# A helical minibinder for a Prunus LOB domain protein

The target is a LOB domain-containing protein from Prunus, a member of a family of plant transcription factors. The sequence used here may represent only one domain.

Target sequence: MENRDQGAAQNHACASCKQQRRKCDETCEMAPYFPASRYSEFQNAHKIFGVSNIQKIMAMAAPDRRQAAAESILTEGNARKNYPVHGCLGIIRGLNAQIQGLERELHIMKQHLELCKEKEELDGKKNQSKEEDLQHDQSDGLNFPSQILPDLARL

The site is largely helical. It combines the target's nonpolar F49, I57, M60, I73, L89 and I92 with its charged K56, E76, R80 and R93, and includes a loop bearing V85 and H86. The binder is a helical protein of 91 residues.

Starting binder: MLDVEEIRLLIKLQVFAYLGAMSGEVDSDNEDPIIEMFEELMDNPEDAELFYEVLEELRSSPVVSDEEKDVIDELLDAVSFAFLENRRRRR

In silico complex, binder last:
Amino acid sequence: MENRDQGAAQNHACASCKQQRRKCDETCEMAPYFPASRYSEFQNAHKIFGVSNIQKIMAMAAPDRRQAAAESILTEGNARKNYPVHGCLGIIRGLNAQIQGLERELHIMKQHLELCKEKEELDGKKNQSKEEDLQHDQSDGLNFPSQILPDLARL
Amino acid sequence: MLDVEEIRLLIKLQVFAYLGAMSGEVDSDNEDPIIEMFEELMDNPEDAELFYEVLEELRSSPVVSDEEKDVIDELLDAVSFAFLENRRRRR
């Protein structure tokens, strides 16, 4: 028996109480969410938030959202090891930007494919291209020995 | 991909980290990286709107002290200006 507190806590106070060097008993509201086994993660989060702010974040969370809030607190501390300036939010913003960039490239490729299809459908009519309706916008040093101007206007 | 509520939680975490750095509860050197993150939030219209909403939520919360509300009010002023600038630039 040893008593219930020592029996359950013979291994560890919860991560929050361990960090504060407090006795962890059955009234601890942090213990369900920050077990002793996650103490090293709690230390990372503590460096970022402080225990007072971790407690405030947990108190603001609805009871059915507290486990998610705790996980996010610990995940942020862990992310700051690799991304000390931006943390989780920076990682997610970077990934979203990559996704948006790839989607834009895909859209552009689809547009080019459609233009190619339309051009093939018109091949029965024009083979030389609509290029000659080009810019002439000849360079200004133009003279006729150079066919460069017609080439710049082609296509 | 995170949904809007997860992003709001992450923004809320950044605000609490800032409050801890400003109060001296944690290393004040944490302040500069968080300010950089706030500036990035304010540059994106959707993020600025979420940031504003989170700040208003925190300002009304009983867990936030009067001193912390003063800091949040300064952040609200900055975000409000950025939010209006972003609306002007959107077309």

All structures and outcomes described here come from computational prediction and assessment of the interface, not from measurement. Each round makes one or more replacements in the parent, the best binder up to that point, and is judged against it.

## Helices 1 and 2 and their connecting loop

Round 1 makes the replacement M37→V, and predicted binding is essentially unchanged. From binder helix 2, methionine lies against the target's H86 and L89. The shorter, branched valine keeps H86 but no longer reaches L89, which suggests that this particular contact contributes little. The parent retains methionine.

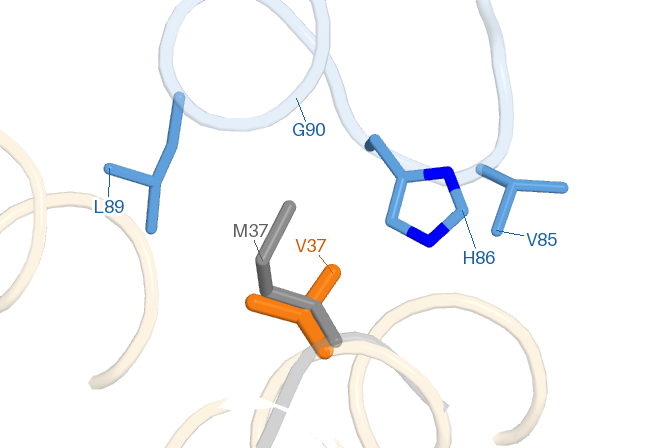
M37→V beside target V85, H86, L89 and G90, with the old side chain in gray, the new one in orange and target residues in blue. These views use one predicted model apiece and draw its polar contacts as dashes; the discussion ignores those that don't recur across predictions.

In round 2, F16→H is predicted to be strongly deleterious. The phenylalanine, on binder helix 1, rests among target N53, K56, I57 and M60, with a backbone hydrogen bond to N53. Histidine is also aromatic, but it is smaller and more polar, and probably a poor partner for the nonpolar I57 and M60. The variant cannot be placed reliably on the target, so this explanation rests on the parent's contacts alone. F16 stays.

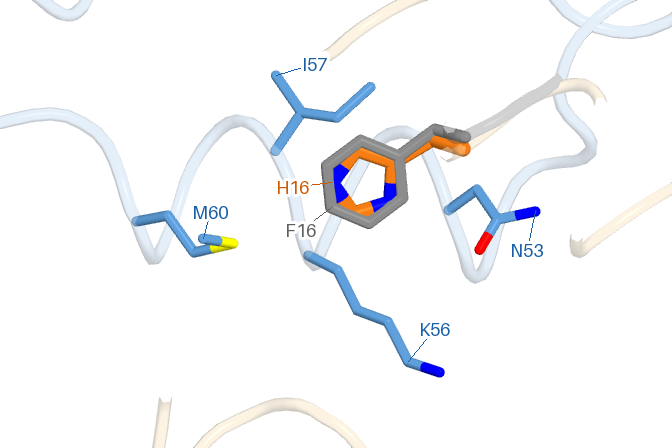
F16→H with target N53, K56, I57 and M60.

Round 3 combines L10→I/N30→G and scores far below the parent. On helix 1, leucine touches target C88 and L89, whereas isoleucine, which branches closer to the backbone, reaches only C88. On helix 2, asparagine forms a hydrogen bond to the backbone of target K47, while glycine makes no lasting contact and may also loosen the helix. Either replacement could account for the decline, and neither is kept.

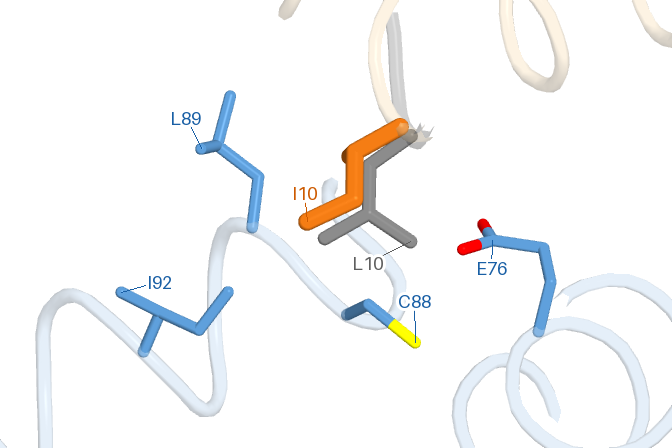
L10→I with target E76, C88, L89 and I92.

With E25→G/E36→I in round 4, predicted binding is reduced. The binder's loop residue E25 lies against target G50 and hydrogen-bonds to the backbone of S52, and glycine gives up both interactions. On helix 2, isoleucine preserves the contact that E36 makes with target V85. The bond from binder N30 to target K47 also disappears. The losses point to weaker anchoring around the loop, although the two replacements are not tested separately. The parent stands.

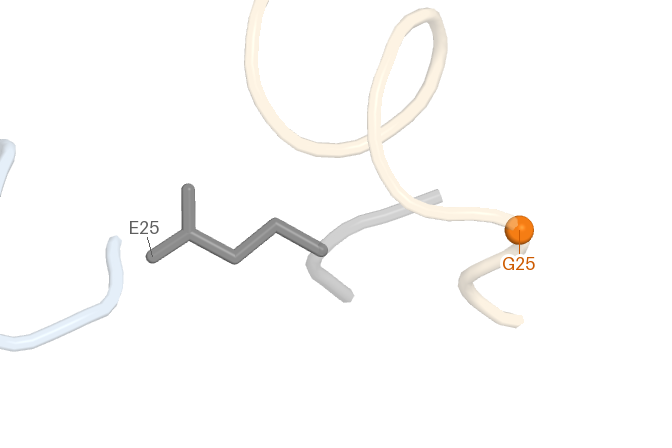
E25→G, with the old binder superimposed on the new pose and no target residue near enough to be drawn.

Round 5 alters the same positions with E25→R/E36→L, and the modelled interface deteriorates sharply. Arginine bonds to target N53 in place of the contacts with G50 and S52, and leucine fails to hold target V85. Binder L10 also loses target C88, and binder E40 its hydrogen bond to target H86. Glutamate can accept a hydrogen bond from a backbone amide, a role that neither glycine nor an arginine side chain can fill, and this may contribute in both rounds. The pair is discarded.

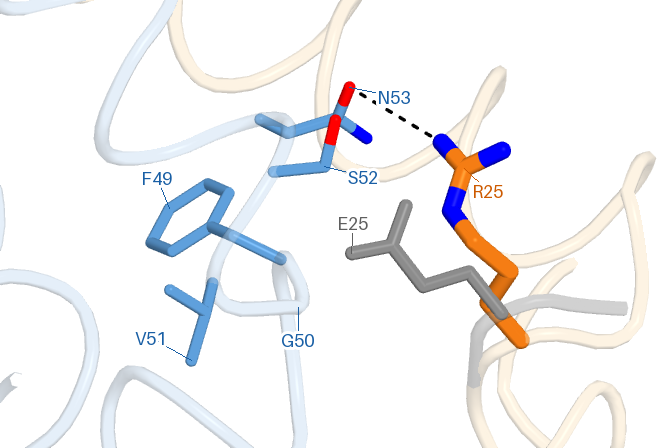
E25→R with target F49, G50, V51, S52 and N53.

## Helix 1 along the target's helices

In round 6, K12→M improves predicted binding. The lysine on helix 1 only grazes target M60, but methionine settles against it, and binder E57 gains a contact with M60 as well. Exchanging a charged tip for a flexible, nonpolar chain plausibly helps to bury this target methionine, which binder F16, L58, S61 and V63 already surround. The variant becomes the parent.

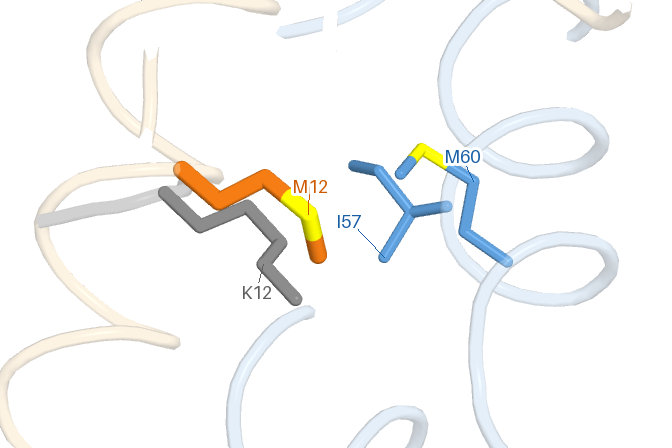
K12→M with target I57 and M60.

Round 7 introduces L9→M/Q14→T, both on helix 1, and scores above the parent. Leucine touches target A69 and S72, while methionine here touches only A69. Glutamine hydrogen-bonds to target E76 and R80, which the shorter threonine scarcely reaches in this model. Meanwhile binder L13 gains a contact with E76. The helix may be seated more favorably, but the contacts do not readily explain the gain, and neither replacement can be credited alone. Both are carried forward.

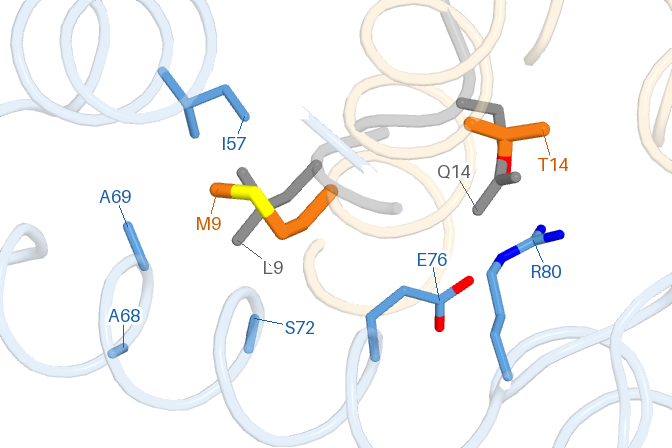
L9→M/Q14→T with target I57, A68, A69, S72, E76 and R80.

## The H86–L89 surface and the binder's loops

The replacement in round 8, L41→I, is predicted to be neutral. In the parent, this helix 2 leucine only brushes target L89 and R93. Isoleucine sits more firmly against L89, but binder E40 loses its packing against target H86, and binder S61 its contact with target M60. These changes may offset one another, and leucine is retained.

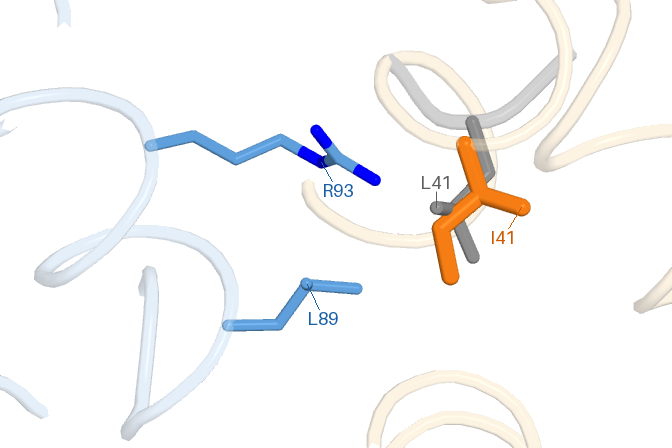
L41→I with target L89 and R93.

Round 9 pairs two loop replacements, V26→T/V63→L, and predicted binding is reduced. Threonine has nearly the shape of valine and keeps its contacts with target K47, I48 and F49, though it brings a hydroxyl to a largely nonpolar surface. At position 63, leucine meets target A59 instead of K56 and M60. Elsewhere, binder E5 and M9 gain target R65 and S72, while binder L10, M12 and E25 lose target L89, M60 and G50, respectively. Added polarity and altered packing could both matter. Neither replacement is adopted.

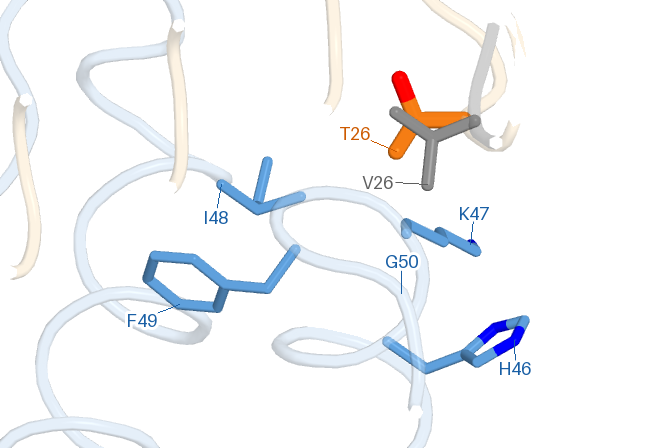
V26→T with target H46, K47, I48, F49 and G50.

In round 10, E40→S is predicted to be deleterious. The helix 2 glutamate lies against target H86 and hydrogen-bonds to it, whereas serine makes only a glancing contact with target R93. Binder L10 also loses target C88, and binder E25 releases target G50 and S52. Serine can form hydrogen bonds but appears too short to make this one, and the distant losses suggest that the bond helps to orient the binder. E40 remains.

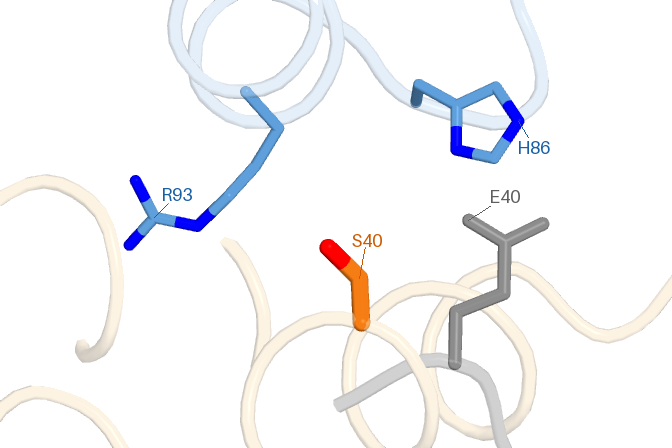
E40→S with target H86 and R93.

Round 11, I7→P/L41→A, scores below the parent. Isoleucine on helix 1 touches target L89, and L41 lightly meets target L89 and R93, but neither new residue holds a contact. Proline also lacks the amide hydrogen used in helical bonding and may distort helix 1. Binder M9 gains target S72 and binder E36 bonds to target H86, while binder L10, L13 and E25 lose target C88, E76 and G50, respectively. Thinner cover around L89 is one possible cause. The parent is kept.

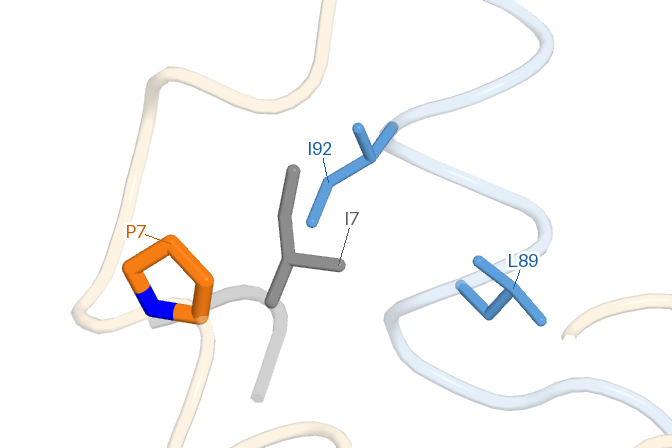
I7→P with target L89 and I92.

With V26→T/E40→S in round 12, the modelled interface deteriorates. Threonine now retains only target F49, losing K47 and I48, and serine again gives up target H86. Binder E25 parts from target G50 and S52, and binder N30 from the backbone of K47. Since E40→S reduces predicted binding by itself, this round does not establish a separate cost for threonine. The pair is set aside.

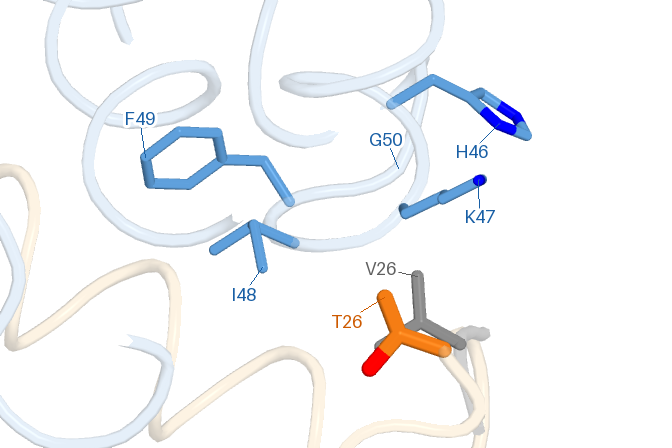
V26→T beside target H46, K47, I48, F49 and G50.

## The amino terminus and the loop valines

Round 13 makes the replacement L2→I, which is predicted to be beneficial. Near the binder's amino terminus, leucine touches only target I92. Isoleucine keeps that contact and extends along the same target helix to R93 and N96. The two side chains are isomers of similar hydrophobicity, so the gain probably comes from a closer match of shape. I2 joins the parent.

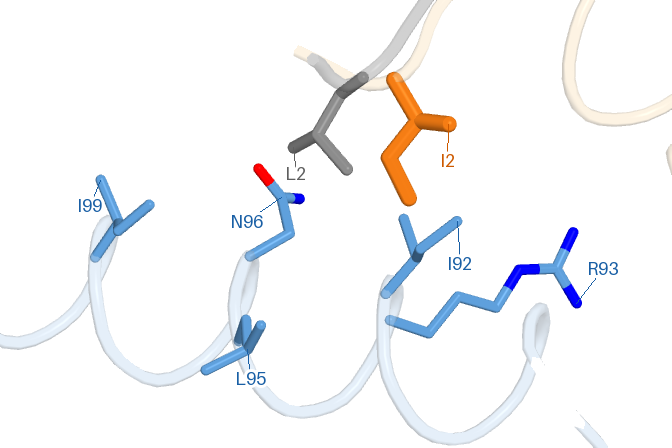
L2→I with target I92, R93, L95, N96 and I99.

In round 14, V26→S/E40→S greatly reduces predicted binding. Where valine covers target K47, I48 and F49, serine merely skims K47, and position 40 loses target H86 without finding another partner. Binder I2 withdraws from target R93 and N96, and binder T14 loses a hydrogen bond that it makes to target R80 in the current parent. The decline is larger than with E40→S alone, consistent with a need for nonpolar bulk at position 26, although the parents differ. Neither serine is kept.

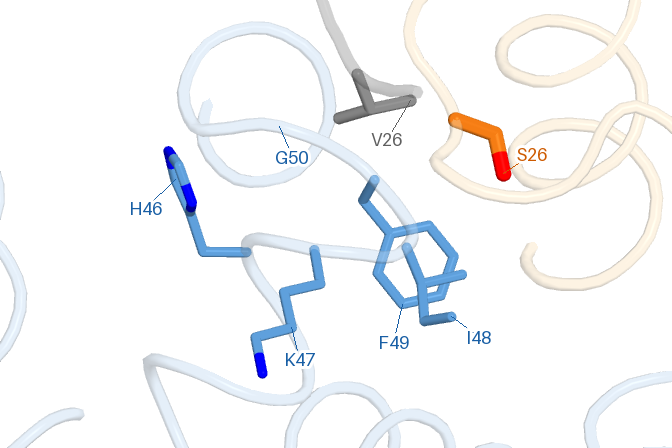
V26→S with target H46, K47, I48, F49 and G50.

Round 15 tests V63→L alone, and it scores far below the parent. As in round 9, leucine trades target K56 and M60 for A59. Binder M12 and S61 also lose M60, and binder V26 loses target F49. The longer side chain apparently cannot fit where valine does, and so unsettles the cluster around M60. This replacement may therefore explain the decline in round 9 without any contribution from threonine. Valine stays.

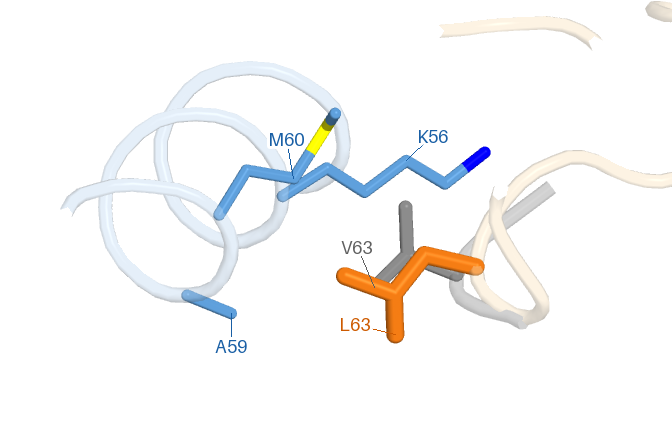
V63→L with target K56, A59 and M60.

## The interface as a whole

The best design is the parent established in round 13. It carries L2→I/L9→M/K12→M/Q14→T, scores far above the starting binder and has a confidently predicted interface.

Final binder: MIDVEEIRMLIMLTVFAYLGAMSGEVDSDNEDPIIEMFEELMDNPEDAELFYEVLEELRSSPVVSDEEKDVIDELLDAVSFAFLENRRRRR

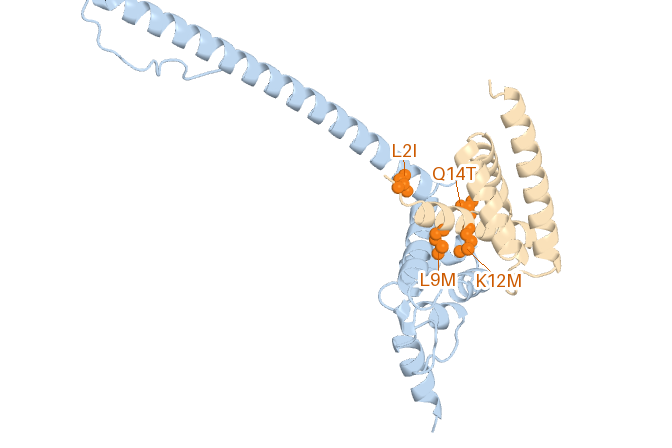
The final complex, with the target in pale blue, the binder in pale orange and the side chains that differ from the start as orange spheres.

The predictions favor a largely nonpolar face on binder helix 1. F16 supplies an aromatic ring against target I57 and M60, L13 contacts the patch around target F49 and I73, and I7 and L10 cover target L89. Methionine is preferred to lysine at position 12, beside target M60, and isoleucine to leucine at position 2, beside target I92. M9 and T14 are supported as a pair. In the binder's loops, compact valines suit position 63 and, less certainly, position 26.

Around this core, the models favor polar side chains that can reach their partners. The clearest case is binder E40 with target H86. Binder E25 and N30 bond to the target backbone, though their importance is inferred only from paired replacements. Binder D47 and E68 form salt bridges with target R93 and K56, which no round tests.

The changes to avoid, on these predictions, are histidine at binder position 16, serine at 40 and leucine at 63. Paired replacements also argue for caution with proline in helix 1, serine at 26 and glycine at the polar anchors.